The target is a bacterial damage-inducible protein.

Target sequence: MLRAIYSKRFDRDMRRIVKRRKDTEKLKIVIRMLIRQEKLDDRYKNHPLKGKYKDCYDCHIEPDWILIYRIEGDAIQFVRTGSHADLFK

Starting nanobody, numbered sequentially along the chain: EVQLVESGGGLVQPGGSLTLSCAASGSSSSAFLSAWYRQAPGKKRELVAGIFDNGSTFYMDSVKGRFTISRDNAKNSVYLQMNSLRAEDTAVYYCAADYFSSPGFEDYWGQGTLVTVSS

Backbone model:
Amino acid sequence: MLRAIYSKRFDRDMRRIVKRRKDTEKLKIVIRMLIRQEKLDDRYKNHPLKGKYKDCYDCHIEPDWILIYRIEGDAIQFVRTGSHADLFK
Amino acid sequence: EVQLVESGGGLVQPGGSLTLSCAASGSSSSAFLSAWYRQAPGKKRELVAGIFDNGSTFYMDSVKGRFTISRDNAKNSVYLQMNSLRAEDTAVYYCAADYFSSPGFEDYWGQGTLVTVSS
Repeated sequence: MLRAIYSKRFDRDMRRIVKRRKDTEKLKIVIRMLIRQEKLDDRYKNHPLKGKYKDCYDCHIEPDWILIYRIEGDAIQFVRTGSHADLFK
Repeated sequence: EVQLVESGGGLVQPGGSLTLSCAASGSSSSAFLSAWYRQAPGKKRELVAGIFDNGSTFYMDSVKGRFTISRDNAKNSVYLQMNSLRAEDTAVYYCAADYFSSPGFEDYWGQGTLVTVSS
């Protein structure tokens, strides 16, 4: 299992998601799979990012709900979460 | 292992007040989110109010102005002050806490406390 690290920006993003009443269980399921290094179903469209988020991966919790994370060594860092507008505007 | 124990439920008249308490034990860190949910018979559980680790709060629309969530870190406890109670507030109220920790993500639930609002 990877060691999970939650950035301060991720915490802020999570507060927004909770206040919007998004189904956070969907996100928790994906986070648990990533921590356990389980293979993500193709529906999550997991792929590497470039530019601002180089060395990170994009995972779609829903079509317009993104999780950005980075794996370094034995750790996984959860960087951002939210809509495309929240993250790339 | 975290355990959450609710208390303070009971029978109250419409317009009355009640304070729910949630005591946490066994935690080595503070919760990212502490929240109250409620579930009336035949309905799905709904999020009533929450308080984040940074102290910010939120409420469902139907309870804004009537309910107040608060936390006492010294007692490791979370409270829900319920004022101007209505019949539709009748439900089992559950305390929940979410922890972001290494090596994982953990959530805990209390057993629930019944609130009945009836004349």

Every structure and binding outcome here is predicted from a modelled interface, not measured.

## Mutant 1

What do the binder swaps p.Phe32His, p.Asn54Leu and p.Phe58Trp do together?

The modelled interaction gets far weaker. Originally, Phe32 in CDR1 rests against target Asp11, Met14 and Arg15, while in CDR2, Asn54 meets target Arg15 and Phe58 covers target Val18, Lys19 and Arg21. The mutant cannot be placed reliably, so no single swap takes the blame.

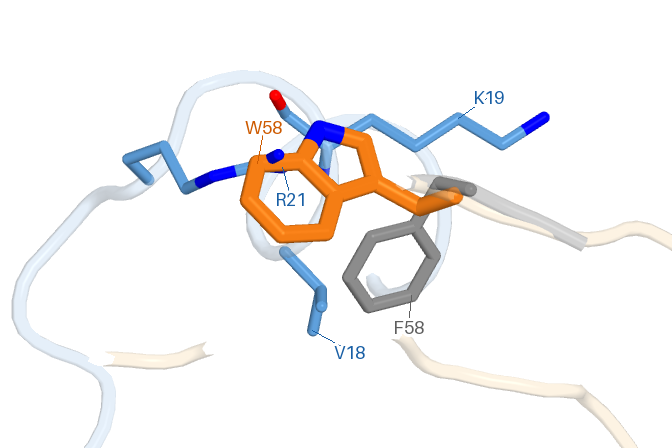
The p.Phe58Trp swap is overlaid on the earlier pose, old side chain gray, new orange, and target Val18, Lys19 and Arg21 blue. In every panel, a dashed line is a polar contact in that particular model; the text follows the consensus of the predictions, so the two can differ.

## Mutant 2

Does p.Ser102Thr in CDR3 matter?

It is predicted to be neutral. Serine only grazes target Arg3 and Ala4, and threonine finds no lasting contact. The starting design remains the running best.

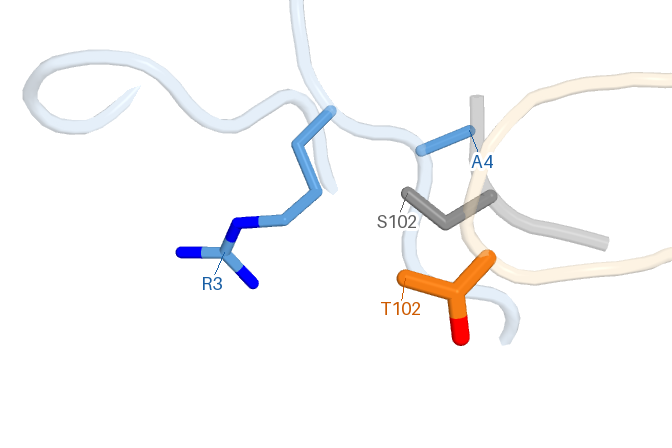
Here p.Ser102Thr appears beside target Arg3 and Ala4.

## Mutant 3

How do p.Asn54Asp and p.Pro103Thr fare?

The calculation strongly favors them, and both enter the running best. Binder Asp54 still lies against target Arg15 and adds a salt bridge, while CDR3 Thr103, like the proline, only brushes target Ile35. Elsewhere, Phe100 gains target Phe10, Asp107 settles against target Lys28, and Phe58 loses target Lys19. Charge pairing may explain the gain, but removing proline could also help the loop adjust.

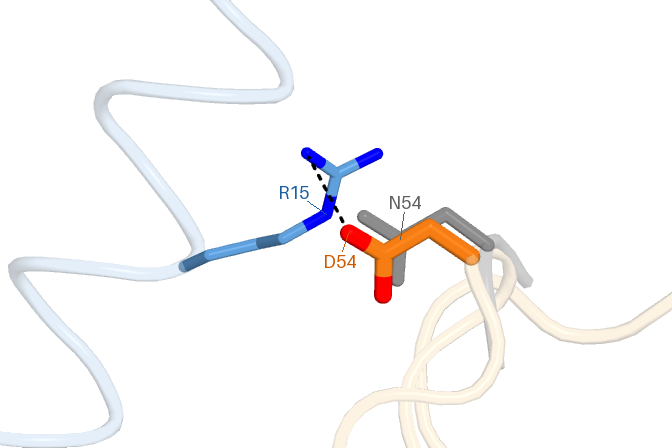
Target Arg15 is drawn with p.Asn54Asp.

## Mutant 4

What follows from p.Phe52Gln, p.Ser101Met and p.Ser102Tyr?

This mutant is predicted to bind far more weakly. In the running best, CDR2 Phe52 spans target Arg15, Val18 and Lys19, while Ser101 and Ser102 make backbone hydrogen bonds to target Tyr6 and Ala4, respectively. Losing the ring is a plausible cause, but no dependable pose emerges to support that.

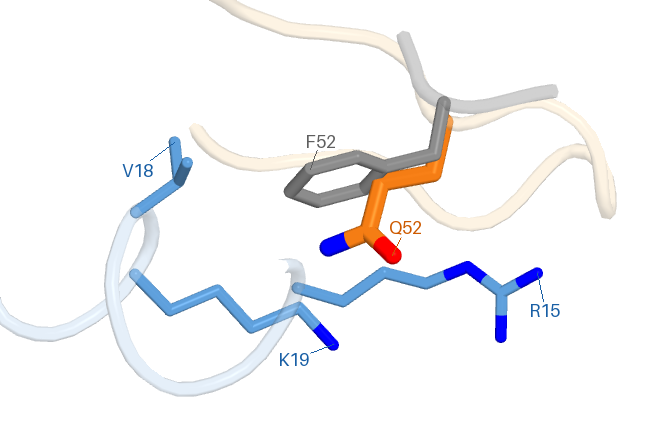
Overlaid on the earlier pose, p.Phe52Gln faces target Arg15, Val18 and Lys19.

## Mutant 5

What does p.Phe32Leu do alone?

It is far inferior by the score. Phenylalanine presses against target Met14 and Arg15, whereas leucine hardly reaches that methionine. Hydrophobicity alone seems insufficient, and this helix surface probably needs the ring's broad face.

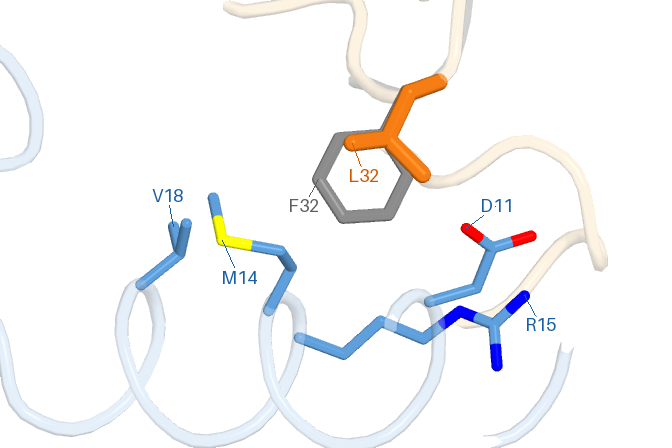
The view shows p.Phe32Leu with target Asp11, Met14, Arg15 and Val18.

## Mutant 6

How does the calculation treat p.Phe32Glu with p.Phe100Arg?

It disfavors the pair. Binder Glu32 holds no stable contact. In CDR3, Arg100 keeps target Tyr6 and forms a salt bridge with target Asp11, but gives up the ring's contacts with target Phe10 and Met14. The new charge pair apparently cannot repay the lost nonpolar packing.

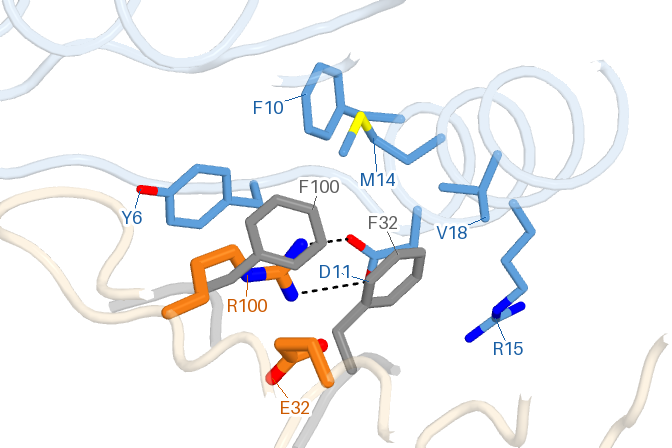
Both p.Phe100Arg and p.Phe32Glu appear near target Tyr6, Phe10, Asp11 and Met14.

## Mutant 7

What happens with p.Leu33Trp and p.Phe105Asp?

They are predicted to be highly deleterious. Beforehand, CDR1 Leu33 touches target Val18, and CDR3 Phe105 lies against target Met14 and Lys28. Added bulk or misplaced charge could be responsible, though the mutant's pose is too uncertain to tell.

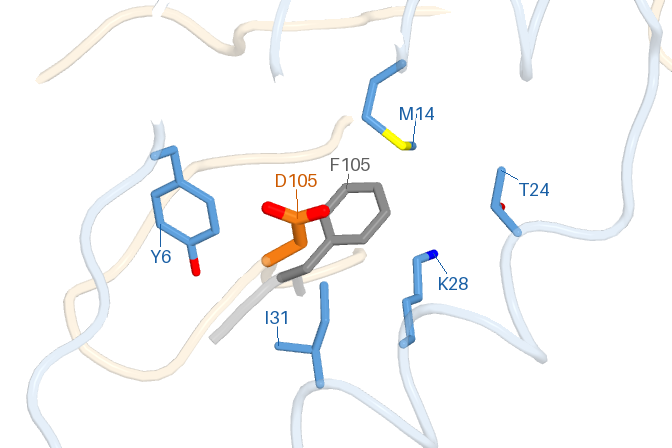
Laid onto the earlier pose, p.Phe105Asp sits among target Tyr6, Met14, Lys28 and Ile31.

## Mutant 8

Where do p.Leu33Ser, p.Asp53Glu and p.Gly104Phe lead?

They give a much weaker modelled interaction. The original residues supply packing against target Val18, a salt bridge to target Arg15 and a backbone hydrogen bond to target Tyr6, respectively. Without a trustworthy pose, the cause stays unresolved.

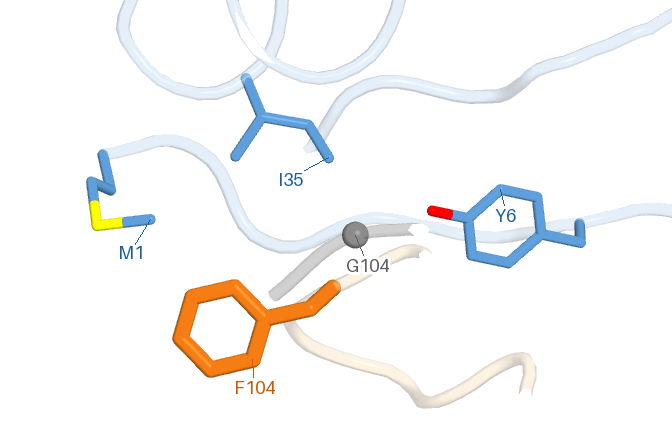
Target Met1, Tyr6 and Ile35 accompany p.Gly104Phe.

## Mutant 9

What is the effect of p.Phe58Leu?

The mutant is predicted to bind more tightly and becomes the running best. Leucine keeps target Val18 and trades target Arg21 for Lys19, which also gains a hydrogen bond with binder Ser56. The smaller side chain may let CDR2 sit closer to that lysine.

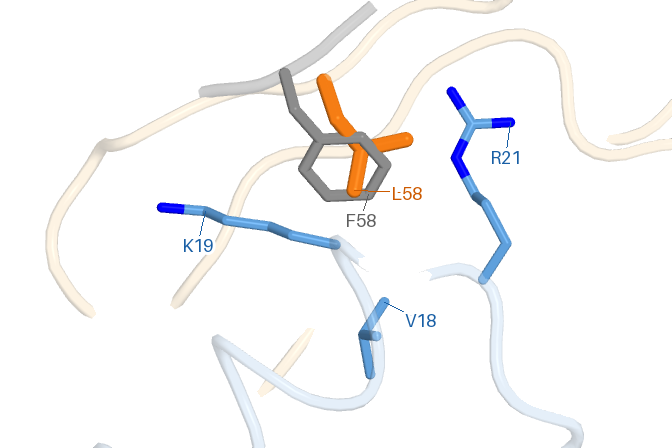
Here p.Phe58Leu is shown with target Val18, Lys19 and Arg21.

## Mutant 10

Does p.Asp53Asn in CDR2 change the prediction?

The modelled interaction stays about the same, so the swap is set aside. Aspartate forms a salt bridge with target Arg15 but sits near the negative target Asp11, whereas asparagine hydrogen-bonds to both. Relieved repulsion may offset the lost bridge.

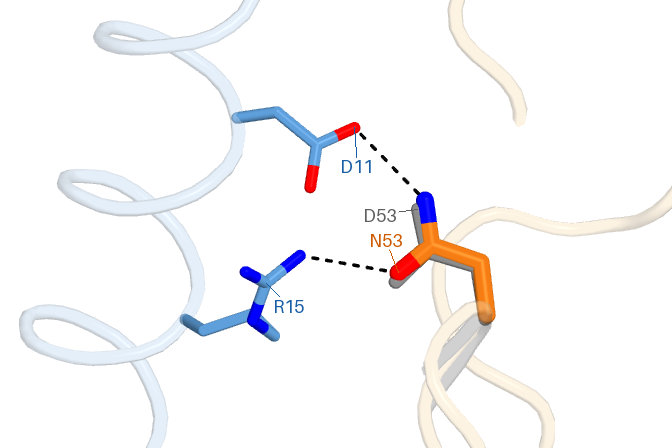
Target Asp11 and Arg15 appear beside p.Asp53Asn.

## Mutant 11

What about p.Asp53Asn together with p.Ser101Arg?

The pair is roughly level by the score and is not kept. Binder Asn53 repeats its hydrogen bonds, and Arg101 retains the backbone bond to target Tyr6, which needs no serine side chain. Binder Phe100 and Phe105 gain packing, but Gly104 loses its bond to that tyrosine.

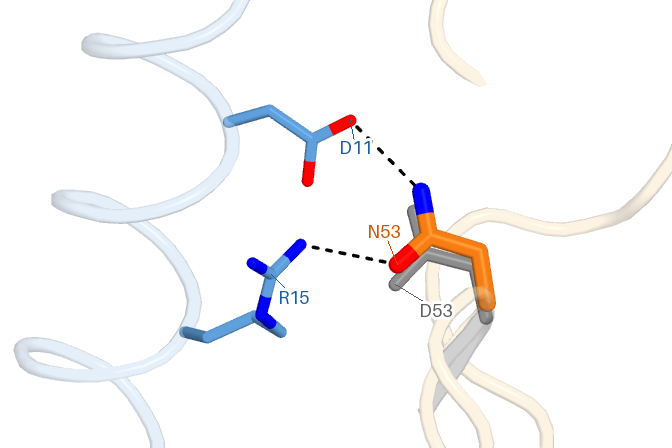
This mutant's p.Asp53Asn is drawn with target Asp11 and Arg15.

## Mutant 12

How do p.Phe32Val and p.Ser102Met compare with the running best?

They are strongly disfavored by the calculation. Valine merely skims target Asp11, where the ring also covers target Met14 and Arg15. Methionine preserves the backbone bond to target Ala4 and adds contact with target Arg3, so suspicion falls on the valine.

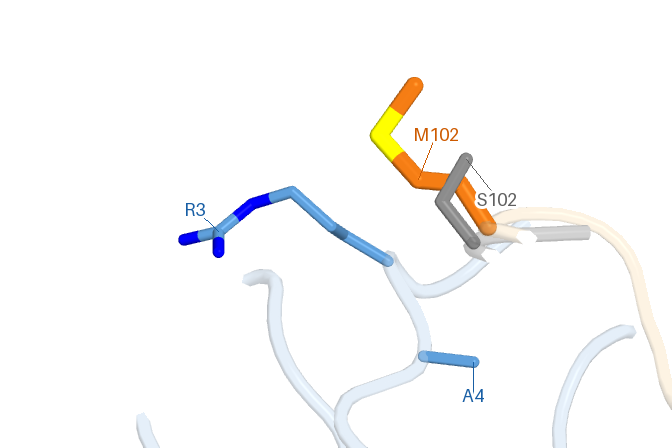
The view shows p.Ser102Met near target Arg3 and Ala4.

## Mutant 13

What results from p.Ser101Phe and p.Asp107Trp?

Predicted binding is weaker. The binder adopts another pose, with Phe101 no longer bonded to target Tyr6. In CDR3, Trp107 hydrogen-bonds to the backbone of target Ala4, abandoning aspartate's salt bridge with target Lys28. Either loss could matter.

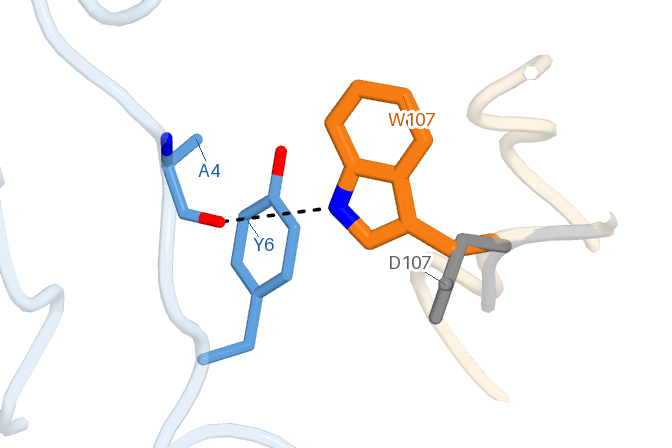
With the old binder laid onto the new pose, p.Asp107Trp appears by target Ala4 and Tyr6.

## Mutant 14

How does p.Ser102Met fare with p.Thr103Gly?

The combination is predicted to be neutral and is dropped. Binder Met102 again meets target Arg3 and Ala4, and glycine, like threonine, scarcely contacts target Ile35. This tolerance further implicates the valine in mutant 12.

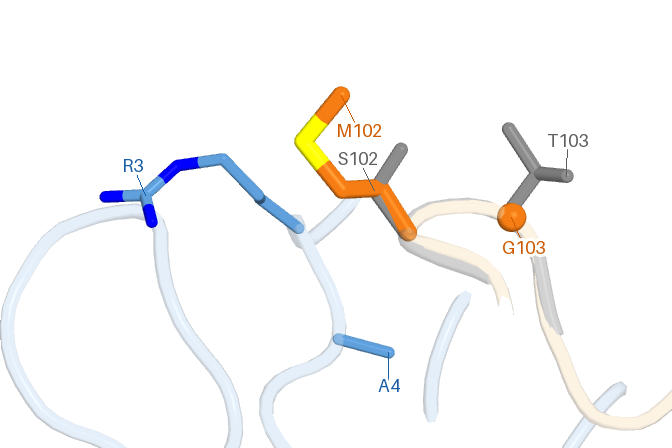
Target Arg3 and Ala4 are shown with p.Ser102Met and p.Thr103Gly.

## Mutant 15

What does p.Phe105Asp do by itself?

The modelled interaction gets weaker. The pose changes, and aspartate makes no persistent contact in place of the ring's packing against target Met14 and Lys28. Despite the lysine's charge, this site appears to prefer a nonpolar partner.

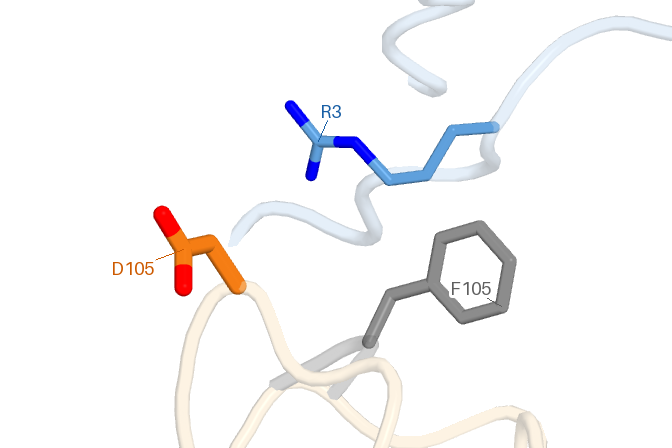
Target Arg3 is drawn with p.Phe105Asp, the old binder overlaid on the new pose.

## Mutant 16

Which way do p.Asp53His and p.Gly104Ala move the prediction?

The mutant is inferior by the score. Histidine hydrogen-bonds to target Asp11 but leaves target Arg15, and binder Ser56 loses target Lys19. Alanine keeps the backbone bond to target Tyr6, so the CDR2 losses look likelier to blame, although neither swap is tested alone.

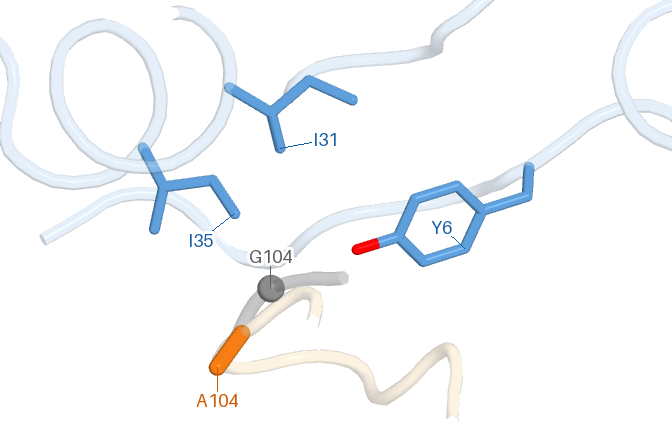
Here p.Gly104Ala appears with target Tyr6, Ile31 and Ile35.

## Mutant 17

What comes of combining p.Asp53Asn, p.Ser101Arg and p.Ser102Thr?

Together they are predicted to be beneficial, and all join the running best. Binder Asn53 hydrogen-bonds to target Asp11 and Arg15, and Thr102 leans on target Arg3 while preserving the backbone bond to target Ala4. Binder Arg101 keeps its backbone bond to target Tyr6, and Phe105 gains one. Only threonine separates this mutant from mutant 11, yet it is neutral in mutant 2, so its value probably depends on its surroundings.

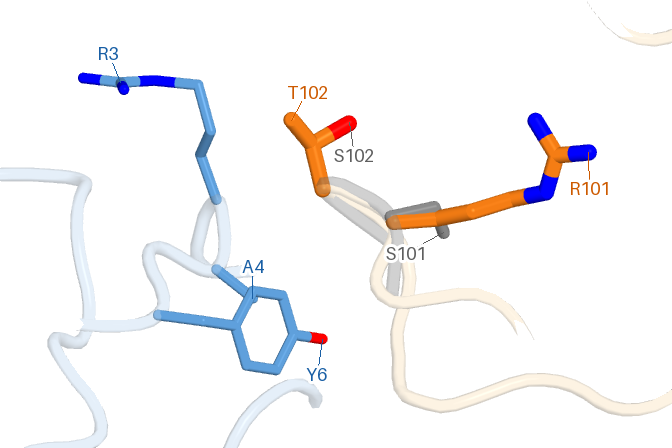
Both p.Ser102Thr and p.Ser101Arg are drawn beside target Arg3, Ala4 and Tyr6.

## What the target wants

Mutant 17 is the overall best, far superior to the start by the score and with a confidently modelled interface. It carries p.Asp53Asn, p.Asn54Asp, p.Phe58Leu, p.Ser101Arg, p.Ser102Thr and p.Pro103Thr.

Final sequence: EVQLVESGGGLVQPGGSLTLSCAASGSSSSAFLSAWYRQAPGKKRELVAGIFNDGSTLYMDSVKGRFTISRDNAKNSVYLQMNSLRAEDTAVYYCAADYFRTTGFEDYWGQGTLVTVSS

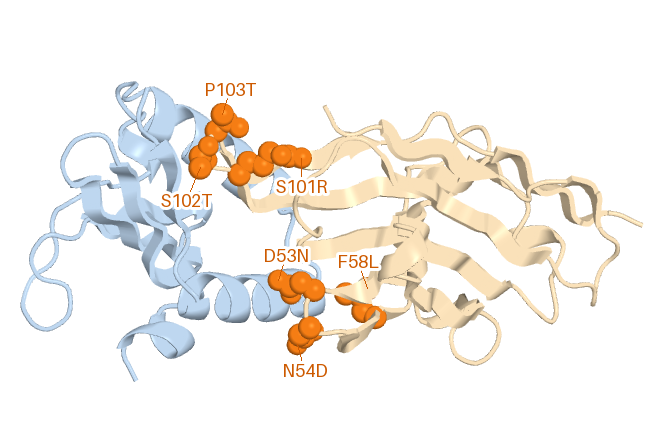
The whole final complex shows the target in pale blue, the binder in pale orange and the changed side chains as orange spheres.

The predictions favor phenylalanines at binder positions 32, 52, 100 and 105, gathered around the target helix bearing Met14, Arg15 and Val18. Single swaps support this at 32 and 105, while the evidence at 52 and 100 comes from combinations.

Around these rings, the favored design pairs Asp54 with target Arg15, and Asp98 and Asp107 with target Lys28. Binder Leu58 and Ser56 engage target Lys19, and position 53 accepts asparagine or aspartate. The CDR3 backbone bonds to the target strand at Ala4 and Tyr6, with some latitude in side chains at binder positions 101 to 103.

The calculations argue against shrinking binder Phe32 or replacing the rings with charged residues. Bulky aromatics at binder positions 33, 101, 104 and 107 also warrant caution, though they appear only alongside other swaps.